Fitting a nanobody to a SnoaL-like protein

The site on this bacterial SnoaL-like domain-containing protein mixes two kinds of chemistry. Greasy side chains lie near charged ones, and a binder has to cover the former without leaving the latter cut off from both water and polar partners.

The target: MSLALPHAISDYFAISNGADIANVKHCFTADAVVTDEGKTHKGHAAIEAWQRAAQAAFDYSVEPVQFLTEGHRVTVTSNVVGNFPGSPIVLKHAFDLVGDKINTLEII

The starting nanobody: QLQLVESGGGLVQAGGSMRLSCAASGSISNLFMGWHRQAPGKQRELVAAILRTSTYYDDSVKGRFTISRDNTKNTVYLQMNSLKVEDTAVYYCARIFLSSFVSDYWGQGTQVTVSS

Folding the sequences together gives this model.
Amino acid sequence: MSLALPHAISDYFAISNGADIANVKHCFTADAVVTDEGKTHKGHAAIEAWQRAAQAAFDYSVEPVQFLTEGHRVTVTSNVVGNFPGSPIVLKHAFDLVGDKINTLEII
Amino acid sequence: QLQLVESGGGLVQAGGSMRLSCAASGSISNLFMGWHRQAPGKQRELVAAILRTSTYYDDSVKGRFTISRDNTKNTVYLQMNSLKVEDTAVYYCARIFLSSFVSDYWGQGTQVTVSS
């Protein structure tokens, strides 16, 4: 089953699933901010480093299963399956878009 | 702010055993905790992790290392048996974010040296 996500969000999940992390610059605005459990990562270089760290420890896949759009905010519910303890889990990603790119991402 | 202090490292002969401790400044009962190691000239690598009763081990340590915790003492342990020279590293305790699997809130590390 596939979802009709905005292209930048679909590209983000491709990166999270192993696509080239350098593609962050194509789906995030230059001033984009990721908030992860209260820690912020601002700009392409910081977001790339964050993604590199996120993928360093475990092998996992992220499958978006539904989303809600409210104005510029897109909230995606995903199944996450991998070799981490307690797999599988459900995560929510809240994106705000500016134009065709992600300006903010918060993982809930 | 969560603080983590590792202890228990030292010198041990190959085939020996050692237990590392990671004392936390606050509750760890619901936290995803891990042990990492960094050998000289190498990148830091995850060795073992624990979330509630579920555990993860890197293939290089399966069957030899055991992660556990005592929530009443806010302490995570790493029992290391059948130690090999290649286990020589600085061992770090960290909190792993469940939302992203990023490790943060690192301790200062404890040196483990395995001699042949």

Numbering runs sequentially along each chain, not by an antibody scheme. All structures and binding outcomes here are computer predictions, not measurements. Each design is compared with the parent sequence, meaning the best one so far.

Binder Tyr56, in CDR2, rests against target Phe58, Asn83 and Pro85. Is Y56F better, worse or equivalent? Equivalent, by prediction. Phenylalanine keeps the same neighbours, so the hydroxyl seems dispensable. The parent sequence stays.

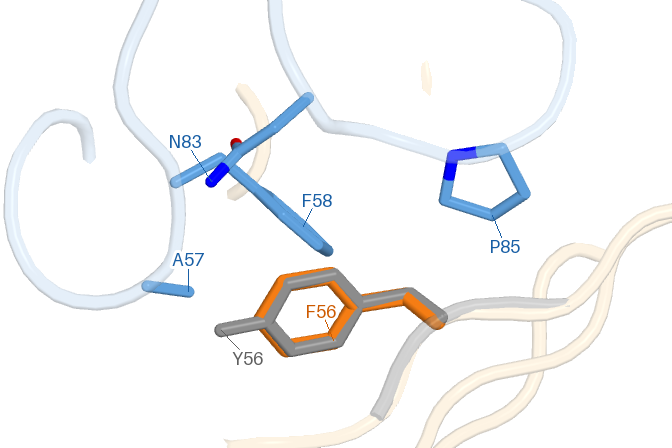
Y56F, with the old side chain gray, the new one orange, and target Phe58, Asn83 and Pro85 blue. These views use one predicted model apiece and draw its polar contacts as dashes; the discussion ignores those that don't recur across predictions.

In CDR3, Ser100 hydrogen-bonds to target Asp36 and touches Trp50. Does S100I bind more tightly or more loosely? Far more loosely, the model predicts, and no reliable pose emerges. Isoleucine cannot make that hydrogen bond and may crowd the aspartate.

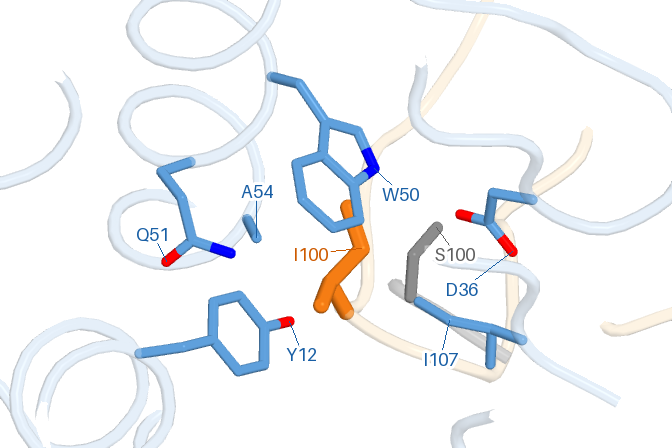
S100I with target Asp36 and Trp50.

Phe32, in CDR1, meets target Phe58 and Pro85. Does binding get better or worse with F32W? It is predicted to get far worse. The binder's placement becomes uncertain, perhaps because the larger ring does not fit.

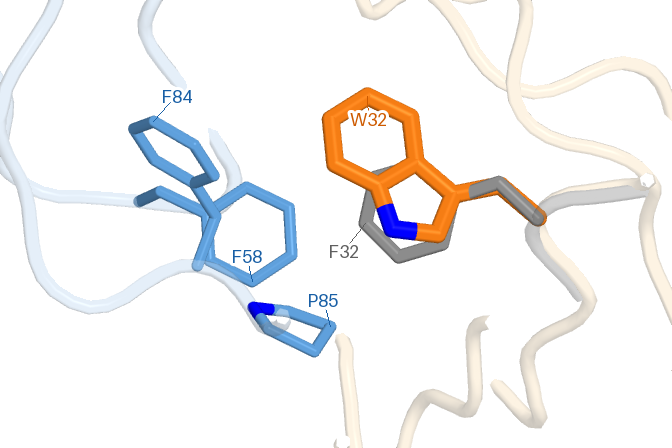
F32W overlaid on the parent pose, with target Phe58, Phe84 and Pro85.

Binder Leu51 touches target Pro85, while CDR3's Phe101 sits among target Phe58, Tyr60, Val80 and Phe84. Is L51I with F101V stronger, weaker or unchanged? Much weaker in the prediction, with no dependable pose. Valine probably underfills the hydrophobic pocket, though either mutation could contribute.

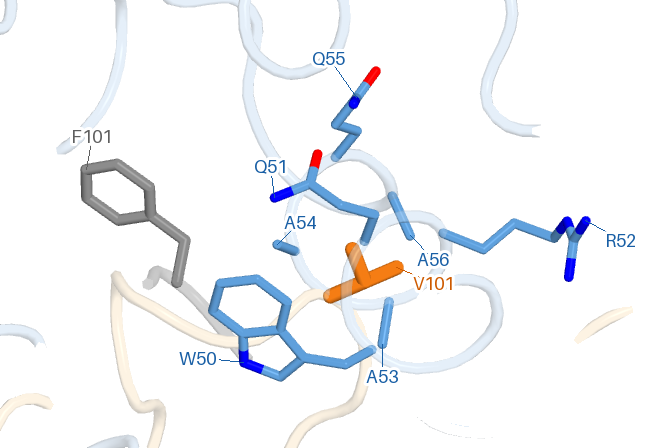
F101V overlaid on the parent pose, near target Trp50, Ala53 and Ala54.

Binder Asp104 forms a salt bridge with target Lys39. Does D104Q enhance affinity? No, predicted affinity falls. Neutral glutamine only grazes the lysine, suggesting that the negative charge matters.

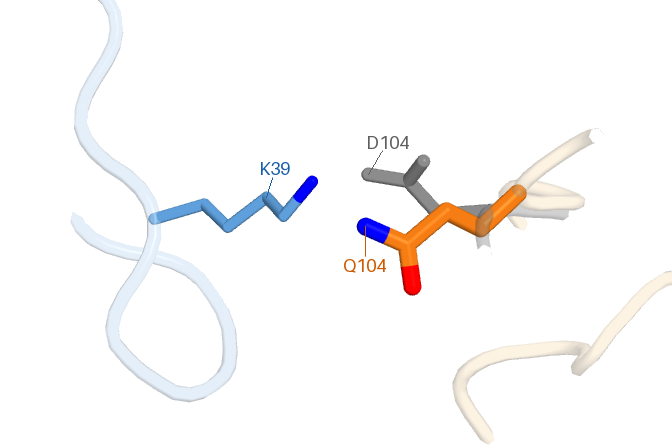
D104Q beside target Lys39.

Binder Ser54 lies against target Pro85, and binder Phe101 occupies the pocket. Where does S54M with F101V land? Far below the parent sequence in the computed ranking, without a trustworthy pose. F101V is again a suspect, but is not tested alone.

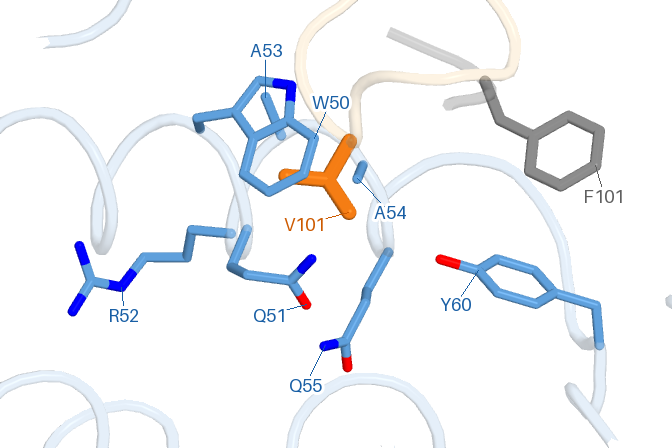
F101V overlaid on the parent pose, near target Trp50, Ala54 and Tyr60.

Binder Tyr56 and Phe101 both contact target Phe58. Is Y56H with F101G better, worse or equivalent? Far worse, as modelled, and the complex is poorly defined. Glycine leaves no side chain for the pocket, a plausible cause, although histidine may add to the loss.

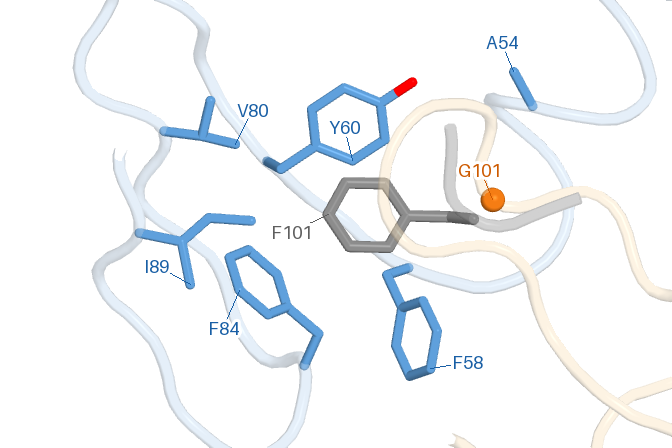
F101G overlaid on the parent pose, among target Phe58, Tyr60, Val80 and Phe84.

Leu51, in CDR2, leans on target Pro85. Does L51W hold more tightly or more loosely? More tightly, by prediction. Tryptophan keeps the proline contact, and binder Phe97 now reaches target Asp36. Aromatic faces often stack well against proline, which may explain the gain. L51W joins the parent sequence.

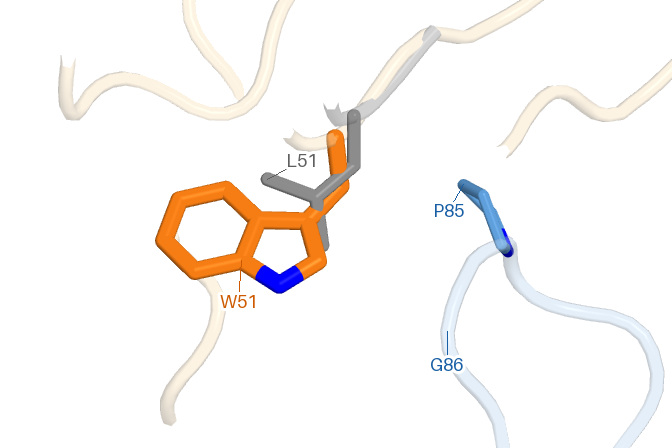
L51W beside target Pro85 and Gly86.

Binder Ser54 borders target Pro85, and binder Ser100 bonds to target Asp36. Does binding improve or worsen with S54R and S100E? It is expected to worsen greatly, and no convincing pose is found. Glutamate beside Asp36 would bring like charges together, though arginine's share is unknown.

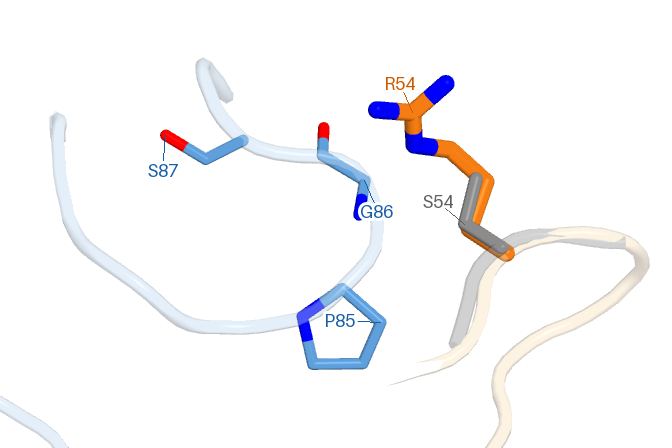
S54R overlaid on the parent pose, near target Pro85, Gly86 and Ser87.

S54K changes the same neighbour of Pro85, while Y105F alters a CDR3 tyrosine touching target Lys39. Is the pair stronger, weaker or unchanged? Weaker, the model says. Binder Lys54 still meets the proline, but Phe105 has no stable partner and Asp104 loses its packing against Lys39. A looser hold on that lysine may be responsible.

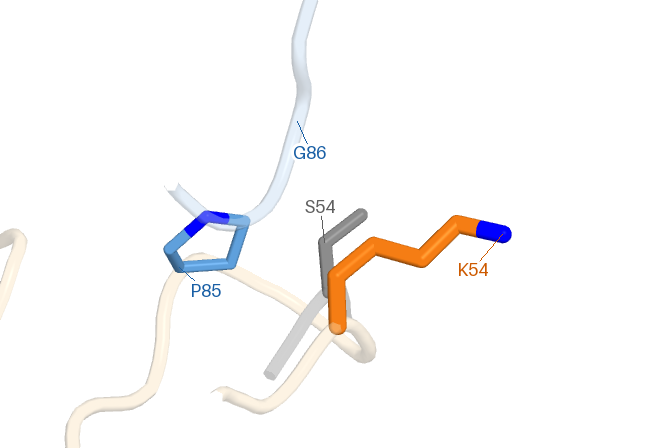
S54K beside target Pro85 and Gly86.

Binder Phe32 contacts target Phe58 and Pro85, whereas binder Ser103 has no consistent contact. Do F32M and S103A enhance affinity? Yes, predicted affinity rises, and both are carried forward. Met32 keeps both neighbours, Ala103 stays unengaged, and Trp51 gains target Gly86. Binder Leu98 and Asp104 lose packing against target Ile89 and Lys39, respectively. Flexible methionine may fit more easily, but the credit cannot be divided.

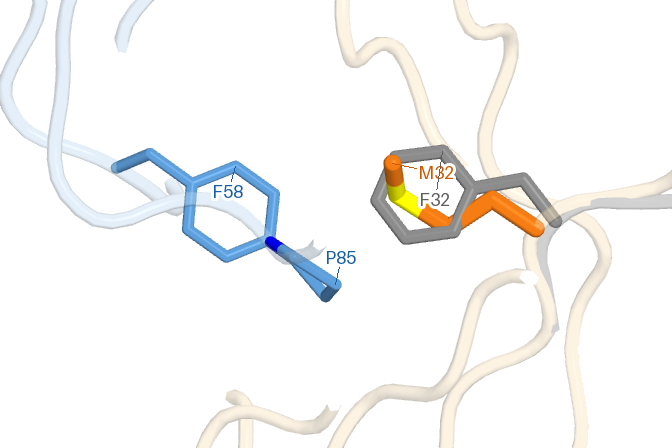
F32M with target Phe58 and Pro85.

Binder Ala49 tucks against target Phe58 and Pro85, and binder Leu98 makes a backbone hydrogen bond to target Glu37. Where does A49R with L98K land? Far below the parent sequence, by prediction. Arg49 bonds to the backbone of Pro85 and Gly86, and Lys98 forms a salt bridge with Glu37. However, the pose shifts: Met32 leaves Phe58 and Pro85, and framework Leu46 leaves target Ala57. The new polar contacts apparently cannot repay the lost hydrophobic ones.

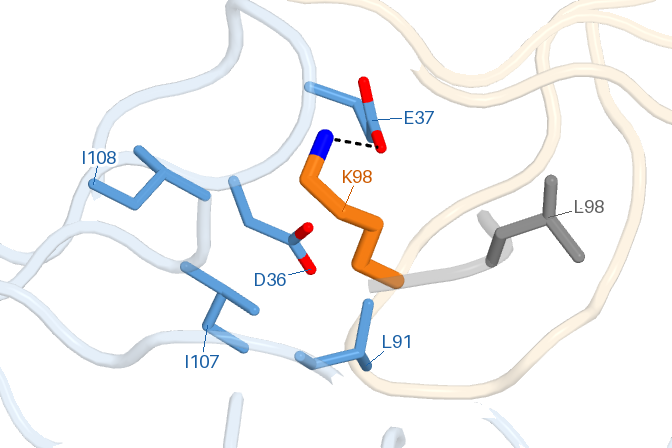
L98K with target Glu37, Leu91, Ile107 and Ile108.

Binder Tyr56 still covers target Phe58, Asn83 and Pro85. Does Y56T help or hurt binding? Neither, according to the model, so tyrosine stays. Threonine meets target Phe84 and Pro85, suggesting that a ring is optional here.

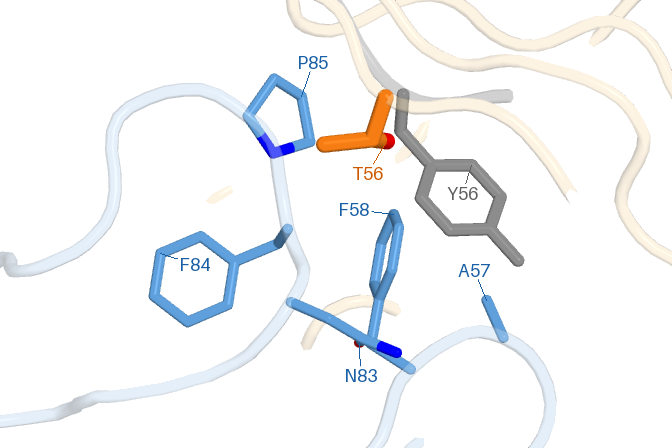
Y56T with target Phe58, Asn83, Phe84 and Pro85.

Phe97, in CDR3, lies along target Glu37 and Lys39. Is F97V stronger, weaker or unchanged? Weaker, as computed. Valine retains only Glu37, probably because it is too short to reach the lysine's carbon chain.

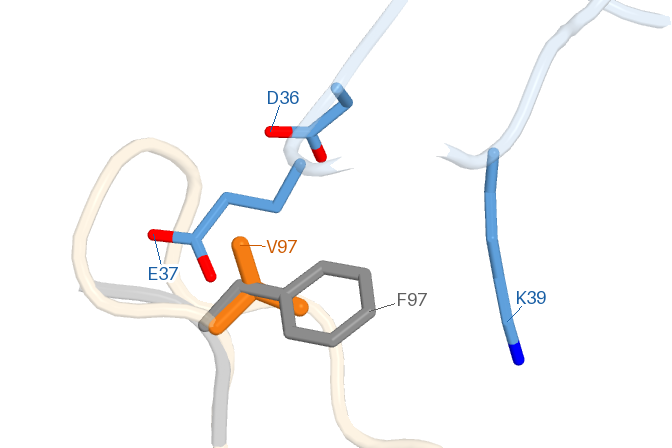
F97V with target Asp36, Glu37 and Lys39.

Binder Trp51 covers target Pro85 and Gly86, and binder Asp104 pairs with target Lys39. Do W51Y and D104E enhance affinity? Yes, in the prediction, and both enter the parent sequence. Tyr51 keeps the loop contacts, Glu104 adds packing to the salt bridge, and Met32 gains target Phe84. Glutamate's longer reach may help, though neither mutation is isolated.

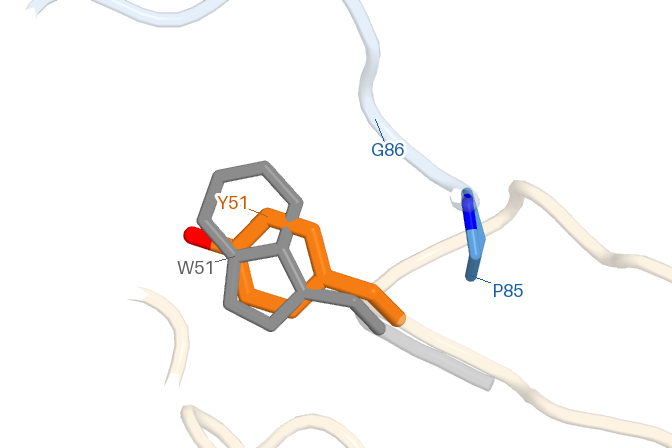
W51Y beside target Pro85 and Gly86.

Binder Ile50 only brushes target Pro85, while Tyr51 covers both it and Gly86. Where does I50D with Y51F land? Below the parent sequence in predicted binding. Asp50 remains marginal, Phe51 loses Gly86, and Ala49 loses target Phe58, although Ser54 gains a hydrogen bond to Gly86's backbone. The new charge may unsettle CDR2, or the missing hydroxyl may matter.

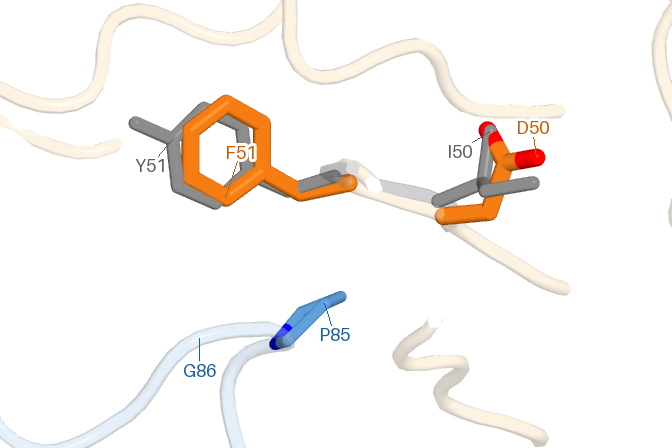
I50D and Y51F beside target Pro85 and Gly86.

Binder Asn30 and Arg52 make no lasting contact with the target. Is N30D with R52L better, worse or equivalent? The model rates it equivalent, and neither is kept. The replacements also stay off the interface, which probably explains the indifference.

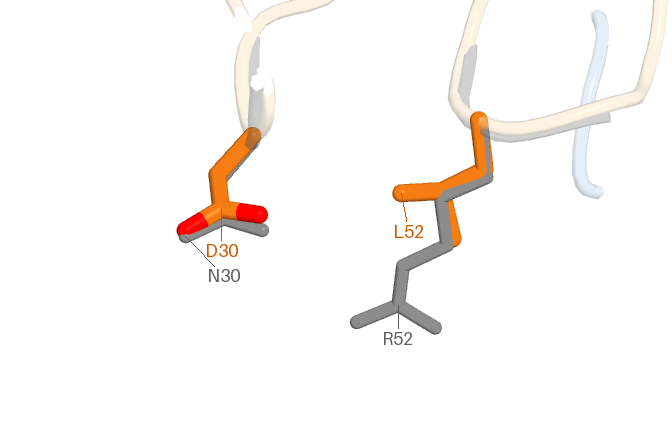
N30D and R52L, with no target residue close enough to draw.

Binder Leu98 now skims target Ile89 and Leu91, and binder Tyr105 rests on target Lys39. Does L98K with Y105T bind more tightly or more loosely? More loosely, by prediction. Binder Lys98 and Ser99 gain hydrogen bonds to target Glu37, but Thr105 disengages and Met32 loses target Phe84. Uncovering Lys39 may again be costly, though Lys98 could share the blame.

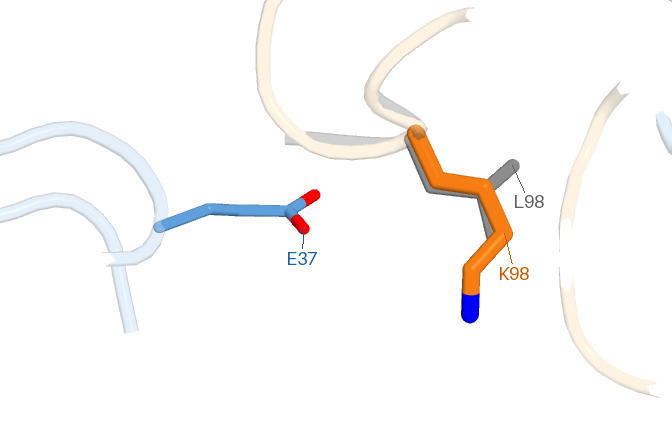
L98K beside target Glu37.

The best design overall carries F32M, L51Y, S103A and D104E. It is predicted to bind far better than the start, with a confidently modelled interface.

Its sequence: QLQLVESGGGLVQAGGSMRLSCAASGSISNLMMGWHRQAPGKQRELVAAIYRTSTYYDDSVKGRFTISRDNTKNTVYLQMNSLKVEDTAVYYCARIFLSSFVAEYWGQGTQVTVSS

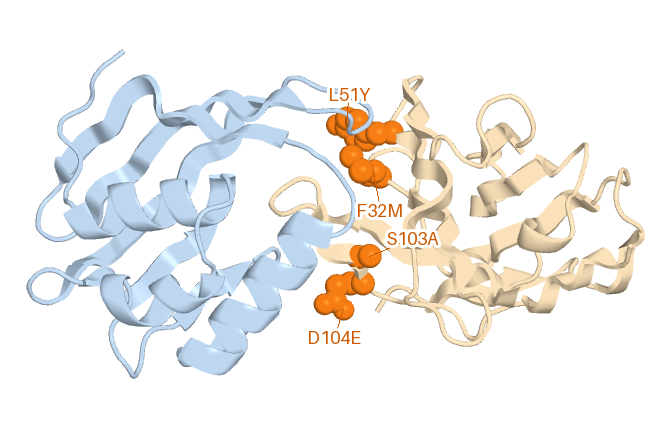
The final complex, with the target pale blue, the binder pale orange, and side chains that differ from the start as orange spheres.

The predictions favor a CDR3 that serves both chemistries. Phe101 fills the pocket of target Phe58, Tyr60, Val80, Phe84 and Ile89, while small, polar Ser99 and Ser100 bond to target Asp36, and Arg95 pairs with target Glu37. Target Lys39 appears to want an acid at binder position 104, flanked by the rings of Phe97 and Tyr105.

Around target Phe58 and Pro85, the favored binder has methionine at 32, a small residue at 49, and tyrosine or tryptophan at 51. Position 56 is more forgiving. The predictions argue against tryptophan at 32, isoleucine at 100, shrinking Phe97 and neutralizing 104. Paired mutations also warn, less directly, against shrinking Phe101, replacing Tyr105, or adding charge at 49, 50, 54, 98 or 100.